# Reading the interface of a minibinder against a MepB domain

The starting design is an 88-residue helical minibinder that sits against a MepB domain containing protein from Bradymonas sediminis, mainly through its fourth helix.

Target sequence: MRESGVSELEVEAESREYSAARFECFGKKCLFRQAKTTPRKAGQFVTIWKRVEPEAPIAPFDIADPVDIVVVAVQDAENRGYFVFGKALLARKRVFSNGAKEGKRAMRVYAPWVEVTSAQARRTQAWQGACFVSVPVVGDAQYLAELFYAPSV

Starting design: QSLKLKGKDPSLKELEEIAKIIYKNIKDEKPSDEIKDLLKQLDKYLLDKDRKDFRNILKTSKNFLQMMRRLFAFIFTLIMGKIEKKAQ

Here is the predicted structure of the unmutated complex.
């Protein structure tokens, strides 16, 4: 892993069903998760929480935490890709906590290939889609370069 | 007209580091024809030992920085695939 620009890879003991891991990539501290399809809703579900102490209840991540980027893998039978979320955006969308504005412990993601029907789901898919990298890659992914090589927060 | 790493154009060393990571991660992959073309362009720009003025290359090739962003996105997905395997 170190020879590929990745270091400090740690597979997390909790959230194994979402393939939870931490790593450092291009100088950014990252979380990794694999989203899961659930039976009754469009899109996929993923947990993104921490414990302040081993016996503490789960809590949202905070914009002040040493986590710069959250990567969420999504796939179906024909499609595959990654959401790459910066912490500033996640705080703005109330996924990460910011001061008195408490974040979330889980989120639903809508890959670009998912059909969504409500106005709220369409708005969510739109902002999430701006952070999406398909496999194979399409376009130049300018936002990705900005996350790793320009200051944010 | 430029890829901004901290509001500045990237240095040649930064681009060489990225290129090394790209080449290390791509050798067993089947990139698309577009990506193969971009890799050939990268070879032309970074391995040309007669090149004298890197800043002039950036000015005369608006597509060079777009090429580097596309290659970065490609290598990013290769790295995430390796992370995904390890995290299972």
């Amino acid at each position: 892993m170190r020879e590929s620009g990745v270091s400090e890879l740690e597979v997390e003991a909790e959230s194994r069903e979402y393939s939870a891991a931490r790593f450092e990539c291009f100088g950014k501290k990252c979380l990794f998760r694999q989203a899961k399809t659930t039976p009754r809703k469009a899109g996929q579900f993923v947990t993104i929480w921490k414990r302040v102490e081993p016996e503490a209840p789960i809590a949202p991540f905070d914009i002040a935490d040493p986590v710069d980027i959250v990567v969420v893998a999504v796939q179906d039978a024909e499609n595959r890709g990654y959401f790459v979320f910066g912490k500033a955006l996640l705080a703005r969308k109330r996924v990460f906590s910011n001061g008195a504005k408490e974040g979330k412990r889980a989120m639903r993601v809508y890959a670009p290939w998912v059909e969504v029907t409500s106005a709220q789901a369409r708005r969510t898919q739109a902002w999430q889609g701006a952070c999406f990298v398909s496999v194979p890659v399409v376009g130049d992914a300018q936002y990705l370069a900005e996350l790793f090589y320009a200051p944010s927060v | 007209q430029s890829l901004k790493l901290k509001g500045k154009d990237p240095s040649l060393k930064e681009l060489e580091e990225i290129a090394k990571i790209i080449y290390k991660n791509i050798k067993d992959e089947k990139p698309s024809d577009e990506i193969k073309d971009l890799l050939k362009q990268l070879d032309k720009y970074l391995l040309d030992k007669d090149r004298k003025d890197f800043r002039n290359i950036l000015k005369t090739s608006k597509n060079f920085l777009q090429m580097m962003r596309r290659l970065f996105a490609f290598i990013f997905t290769l790295i995430m695939g390796k992370i995904e395997k390890k995290a299972q």

The binder's Phe72 and Phe76 lie against a target helix bearing Leu144 and Phe148. Farther along, the binder's Met80, Ile83 and Glu84 cover target strands bearing Phe23, Phe32 and Tyr82. Binder helix 1 adds contacts with target Ser4 and Phe26.

Every structure and outcome here is computed, and none is a laboratory measurement. Each candidate makes one replacement in the parent sequence, the best design up to that point, and is compared with it.

## G81E

What happens when an acidic side chain replaces a glycine in binder helix 4?

Result: Predicted binding is essentially unchanged, and the parent sequence stays. Gly81 hydrogen-bonds through its backbone to target Tyr82, whereas Glu81 forms a salt bridge with target Arg80. The binder's Glu84 loses its own bridge to that arginine, so the replacement may simply trade one charge pair for another.

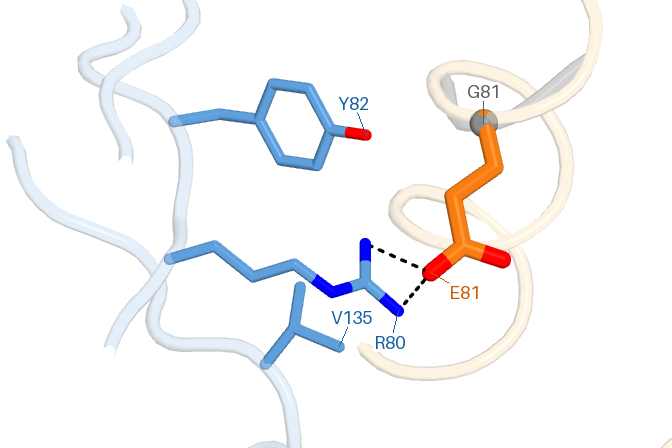
G81E with target Arg80, Tyr82 and Val135, showing the old side chain in gray, the new one in orange and target residues in blue. Throughout, dashed lines are the polar contacts of just the one model drawn; a bond that most other predictions lack is treated as absent in the text.

## T77F

How does an aromatic ring fare in place of the binder's Thr77?

Result: The candidate is predicted to bind worse and is dropped. Phe77 keeps threonine's partners, target Tyr82 and Val135, and also reaches target Val133 and Val137. However, binder Met80 leaves target Val71, and binder Gly81 loses its hydrogen bond. The ring probably gains its contacts at its neighbors' expense.

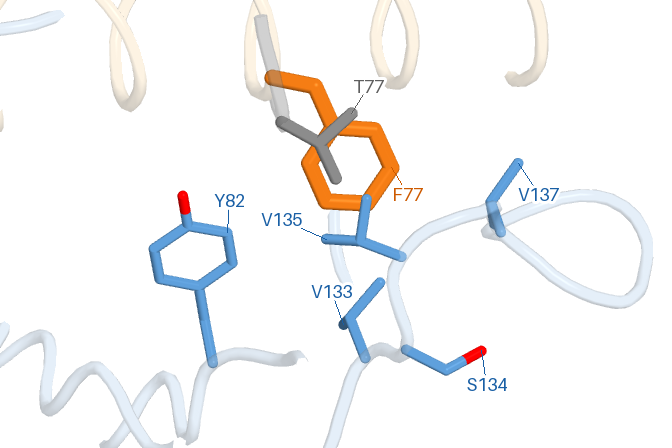
T77F with target Tyr82, Val133, Ser134, Val135 and Val137.

## K86L

What follows from exchanging lysine for leucine near the end of binder helix 4?

Result: Predicted binding is greatly improved, and K86L enters the parent sequence. Lys86 touches target Met1 and Leu9, while Leu86 touches only Leu9, plausibly a better match for an uncharged, greasy side chain. The binder also resettles. In its first helix, Ala19 takes over from Ile21 against target Phe26, and Tyr23 meets target Ala145 and Tyr149.

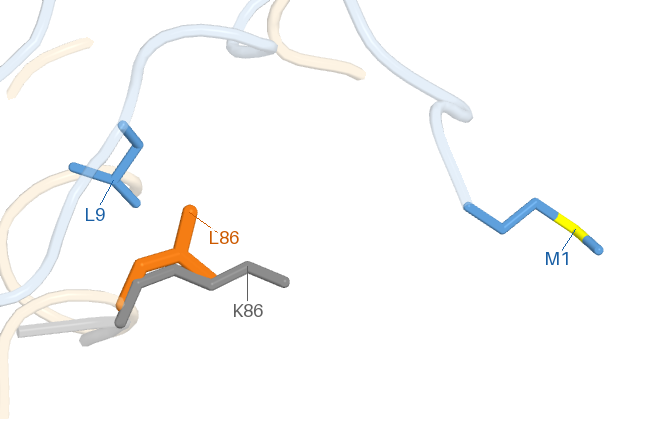
K86L with target Met1 and Leu9.

## E84Q

What does it do to turn the binder's Glu84 into a neutral amide?

Result: This is a much poorer predicted binder. Gln84 retains glutamate's contact with target Phe32 and its hydrogen bond to target Tyr82, adding bonds to target Gln34 and Gln75. Yet the binder moves, losing the new contacts of its Ala19 and Tyr23. Negative charge near target Arg80 may matter more than extra hydrogen bonds.

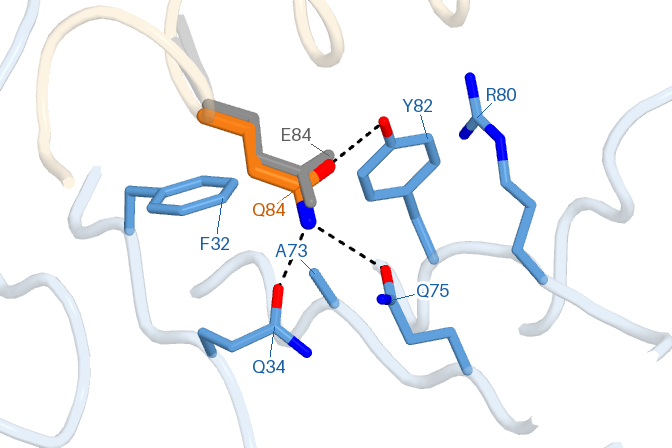
E84Q with target Phe32, Gln34, Ala73, Gln75, Arg80 and Tyr82.

## I79M

How does a flexible methionine compare with the branched Ile79 in binder helix 4?

Result: The candidate is predicted to bind far worse. Ile79 only grazes target Phe26, while Met79 reaches target Gly5 and Val6. Binder helix 1 returns toward its starting arrangement, with Ile21 on target Phe26. The longer side chain may draw the binder into a less favorable position.

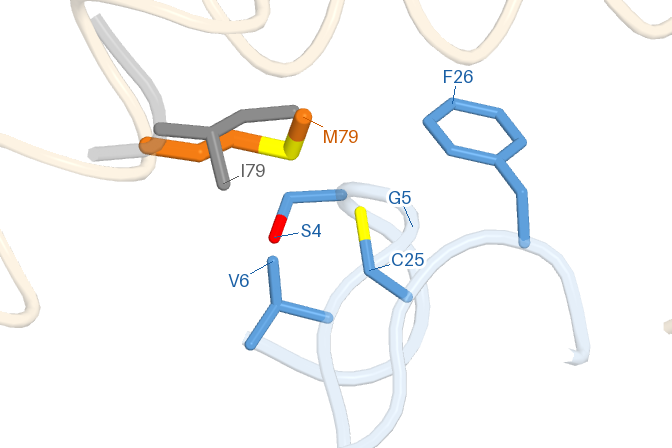
I79M with target Ser4, Gly5, Val6, Cys25 and Phe26.

## L86N

What if the binder's Leu86 becomes a polar residue of similar size?

Result: Predicted binding is sharply reduced. Asn86 still touches target Leu9, but the binder slips and its Ala19 and Tyr23 lose their partners. Lysine, leucine and asparagine all reach Leu9, so leucine's advantage probably lies in offering it a fully nonpolar surface.

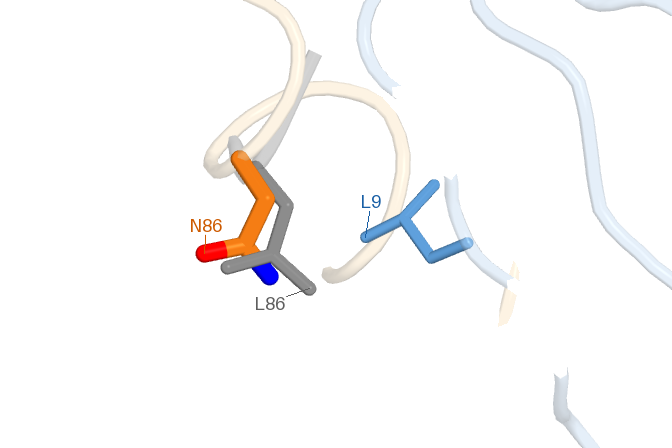
L86N with target Leu9.

## M80W

What comes of putting tryptophan at the binder's Met80, within helix 4?

Result: The replacement is expected to hurt badly. Met80 nestles among target Phe23, Val71 and Tyr82. Trp80 leaves the first two for a patch including target Phe32, Ala73 and Gln34, hydrogen-bonding to the last. The binder is displaced, and its Arg69 loses its salt bridge with target Asp140. The rigid rings are probably too bulky for methionine's site.

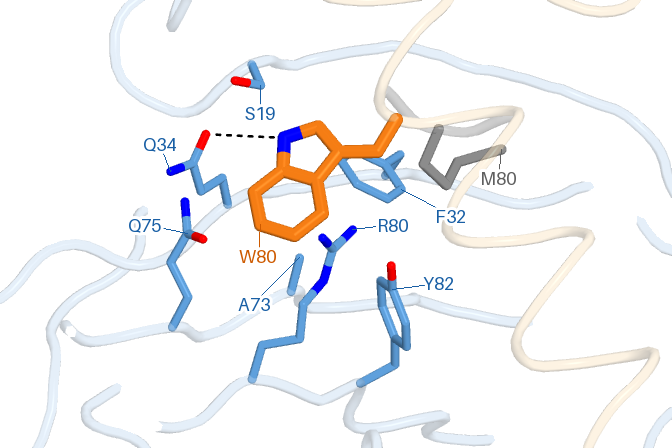
M80W, with the old binder laid onto the new pose, beside target Ser19, Phe32, Gln34, Ala73, Gln75, Arg80 and Tyr82.

## Q66K

What is the effect of a positive charge at binder position 66, in helix 4?

Result: The candidate is a far poorer predicted binder. Gln66 merely brushes target Asp140, and Lys66 lies more fully against it, though without a salt bridge. The binder changes position, again giving up its Ala19 and Tyr23 contacts. Opposite charges look attractive here, so the local contact does not explain the loss.

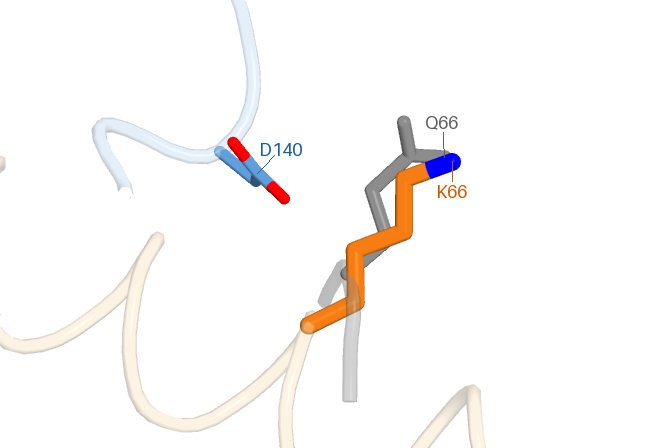
Q66K with target Asp140.

## F72M

How does methionine perform in place of the ring of Phe72 in binder helix 4?

Result: Predicted binding falls steeply. Phe72 rests against Leu144 and Ala145 on the target helix. Met72 leaves both for target Tyr149, and the binder's first helix rearranges. A broad, flat ring probably covers this hydrophobic surface in a way a slender chain cannot.

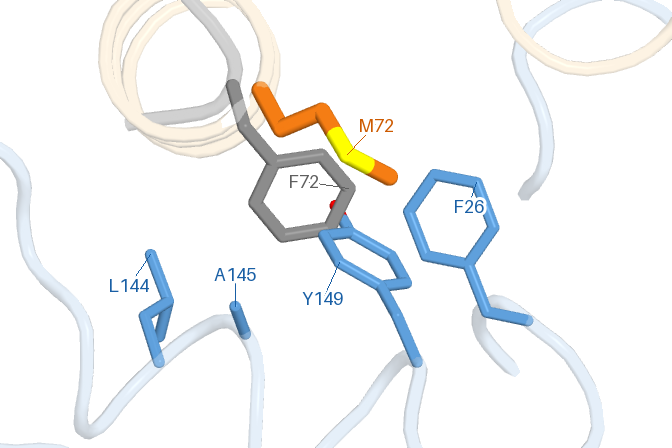
F72M with target Phe26, Leu144, Ala145 and Tyr149.

## F72V

And how does a short, branched valine perform at the same binder position?

Result: It too is predicted to bind much worse. Val72 loses target Leu144 and Ala145 and only skims target Tyr149, while the binder shifts. Together with methionine, this suggests that position 72 needs phenylalanine's size and shape as well as hydrophobicity.

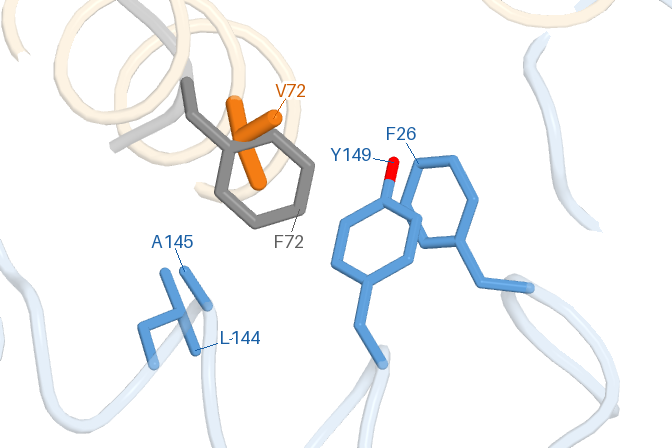
F72V with target Phe26, Leu144, Ala145 and Tyr149.

## Q66E

What is the effect of a negative charge in place of the binder's Gln66?

Result: The candidate is predicted to bind better, and Q66E joins K86L in the parent sequence. Like glutamine, Glu66 makes only glancing contact with target Asp140, so the contacts do not explain the gain. One possibility is that glutamate steadies its own helix by pairing with binder Arg69 or Arg70, which lysine would repel.

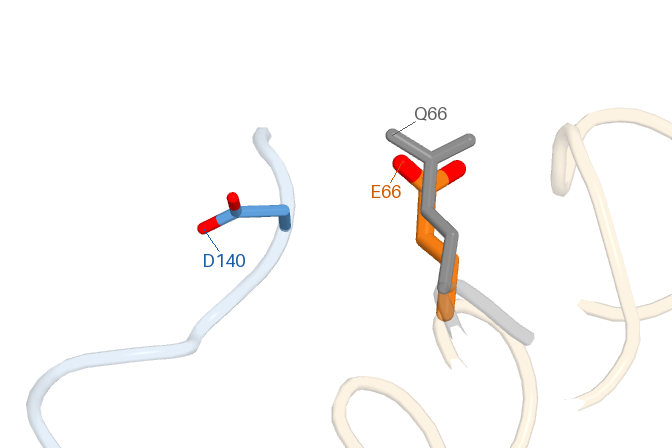
Q66E with target Asp140.

## R69A

What happens when Arg69 in binder helix 4 is trimmed to alanine?

Result: Predicted binding is greatly reduced. Arg69 leans on target Gln142, whereas Ala69 hardly reaches target Ala141, Gln142 and Ala145. The binder moves, separating its Tyr23 from target Tyr149 and its Asp53 from target Pro136. Arginine's length or charge may help hold it in place.

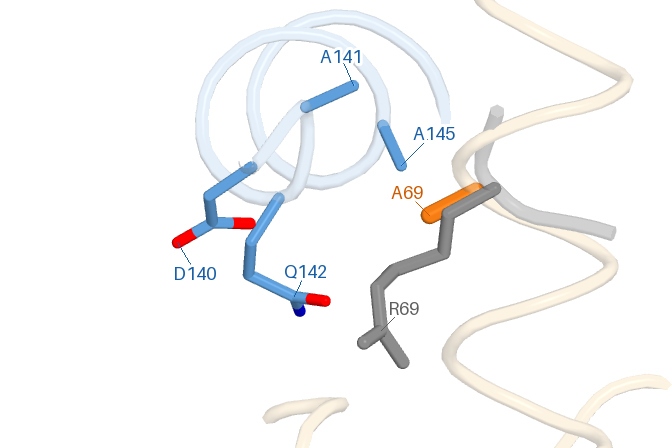
R69A with target Asp140, Ala141, Gln142 and Ala145.

## L12K

What does lysine do in place of Leu12, in binder helix 1?

Result: Predicted binding is about the same, so the replacement is not kept. Leu12 has no consistent target partner, while Lys12 hydrogen-bonds to the backbone of target Glu24. Other contacts come and go: binder Lys20 reaches target Tyr149, but binder Arg70 loses its hydrogen bond to the backbone of target Gly139. Gains and losses may cancel.

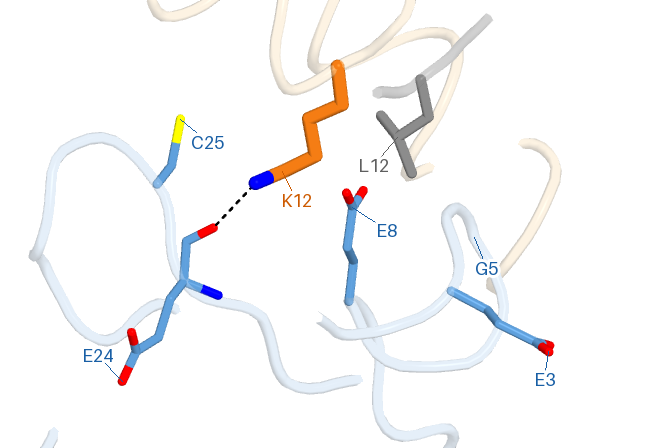
L12K with target Glu3, Gly5, Glu8, Glu24 and Cys25.

## A87R

How does arginine compare with Ala87 at the tip of binder helix 4?

Result: This candidate is predicted to bind far worse. Ala87 tucks against target Ser19 and Phe32, with a backbone hydrogen bond to target Arg16. Arg87 keeps Phe32 and gains a salt bridge with target Glu17, but loses the other contacts as the binder moves. A small side chain probably lets the helix tip sit close.

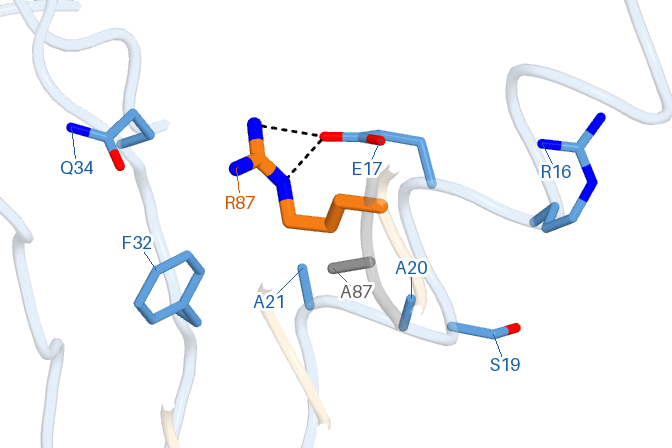
A87R with target Arg16, Glu17, Ser19, Ala20, Ala21, Phe32 and Gln34.

## M80Y

How does tyrosine fare in place of the binder's Met80?

Result: It makes a much poorer predicted binder. Tyr80 abandons target Phe23, Val71 and Tyr82 for target Phe32, Gln34 and Ala73. Like tryptophan, it hydrogen-bonds to Gln34 in a repositioned binder. Both results suggest that the original site suits a flexible, nonpolar chain better than a large ring.

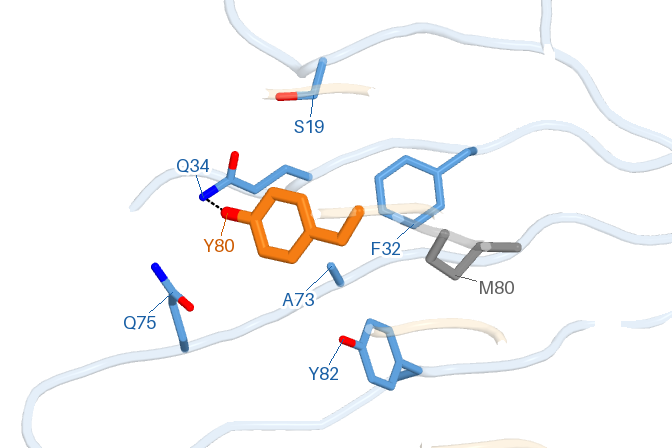
M80Y, with the old binder laid onto the new pose, beside target Ser19, Phe32, Gln34, Ala73, Gln75 and Tyr82.

## K20I

What follows from making Lys20 in binder helix 1 hydrophobic?

Result: The replacement is expected to make little difference, and the parent sequence stays. Lys20 just touches target Phe26, and Ile20 sits more firmly against it, with no other change in contacts. The chemistry matches, but this peripheral contact apparently adds little.

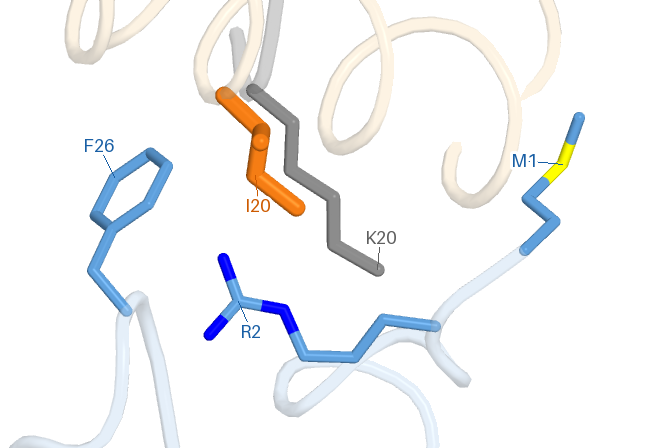
K20I with target Met1, Arg2 and Phe26.

## E66A

What if the binder's Glu66 is cut back to alanine?

Result: Predicted binding is reduced. Ala66 loses glutamate's faint contact with target Asp140, and binder Arg70 lets go of target Gly139, although binder Phe54 and Ile57 reach target Val137 and Val138. This fits an indirect, supporting role for glutamate without proving it, since L12K loses the Gly139 hydrogen bond at no net predicted cost.

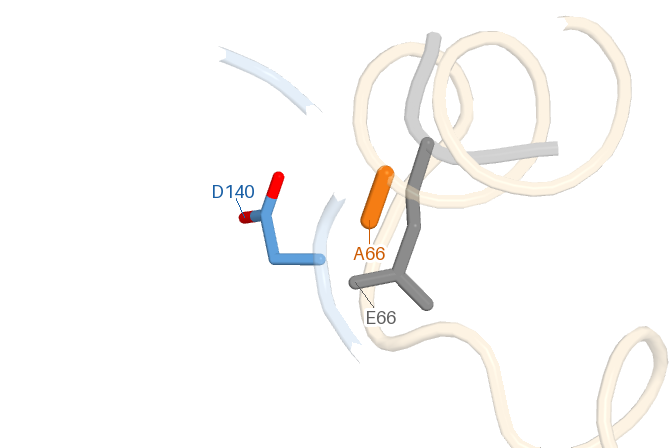
E66A with target Asp140.

## E84R

What does reversing the charge of the binder's Glu84 do?

Result: The candidate is predicted to bind much worse. Arg84 stays against target Phe32, but trades the hydrogen bond to target Tyr82 for one to target Gln75, and the binder shifts. Its positive charge lies close to target Arg80, so repulsion is likely. With the glutamine result, this points to a preference for an acid here.

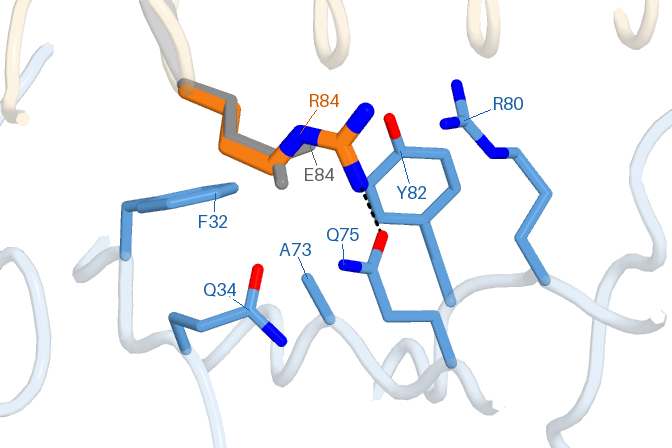
E84R with target Phe32, Gln34, Ala73, Gln75, Arg80 and Tyr82.

## The final design

The best design overall is Q66E/K86L. It is predicted to bind far better than the starting design, and its interface is modelled with confidence.

Final sequence: QSLKLKGKDPSLKELEEIAKIIYKNIKDEKPSDEIKDLLKQLDKYLLDKDRKDFRNILKTSKNFLEMMRRLFAFIFTLIMGKIEKLAQ

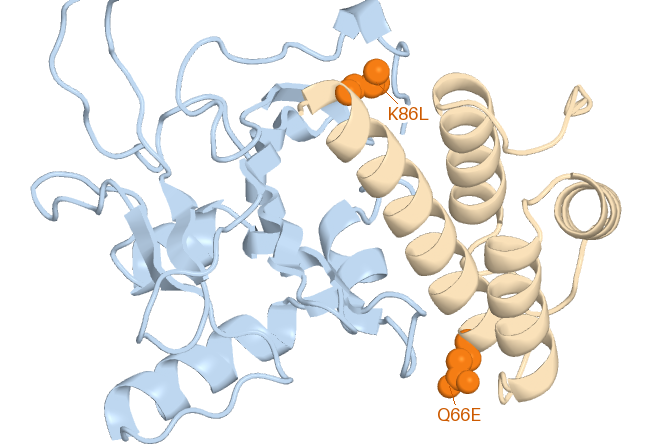
The whole final complex, with the target in pale blue, the binder in pale orange and side chains that differ from the start as orange spheres.

## What this target wants from a binder

The predictions favor a helix with closely fitted hydrophobic side chains. On the binder, that means phenylalanine at 72 against target Leu144 and Ala145, methionine at 80 among target Phe23, Val71 and Tyr82, and leucine at 86 against target Leu9. Binder Phe76 and Ile83 extend this face, though neither is varied here. Compact side chains are favored at binder positions 77 and 87, and isoleucine over methionine at 79.

Among the binder's charged residues, the predictions favor glutamate at 84, near target Arg80 and Tyr82, arginine at 69 against target Gln142, and glutamate at 66, for reasons the contacts leave open. The replacements tried at binder positions 12, 20 and 81 are tolerated without predicted gain.

They disfavor large rings at binder positions 77 and 80, smaller side chains at 69 and 72, polar ones at 86, and positive charge at 66, 84 and 87. An added hydrogen bond or salt bridge is no guarantee of better predicted binding, especially when the rest of the binder moves as it forms.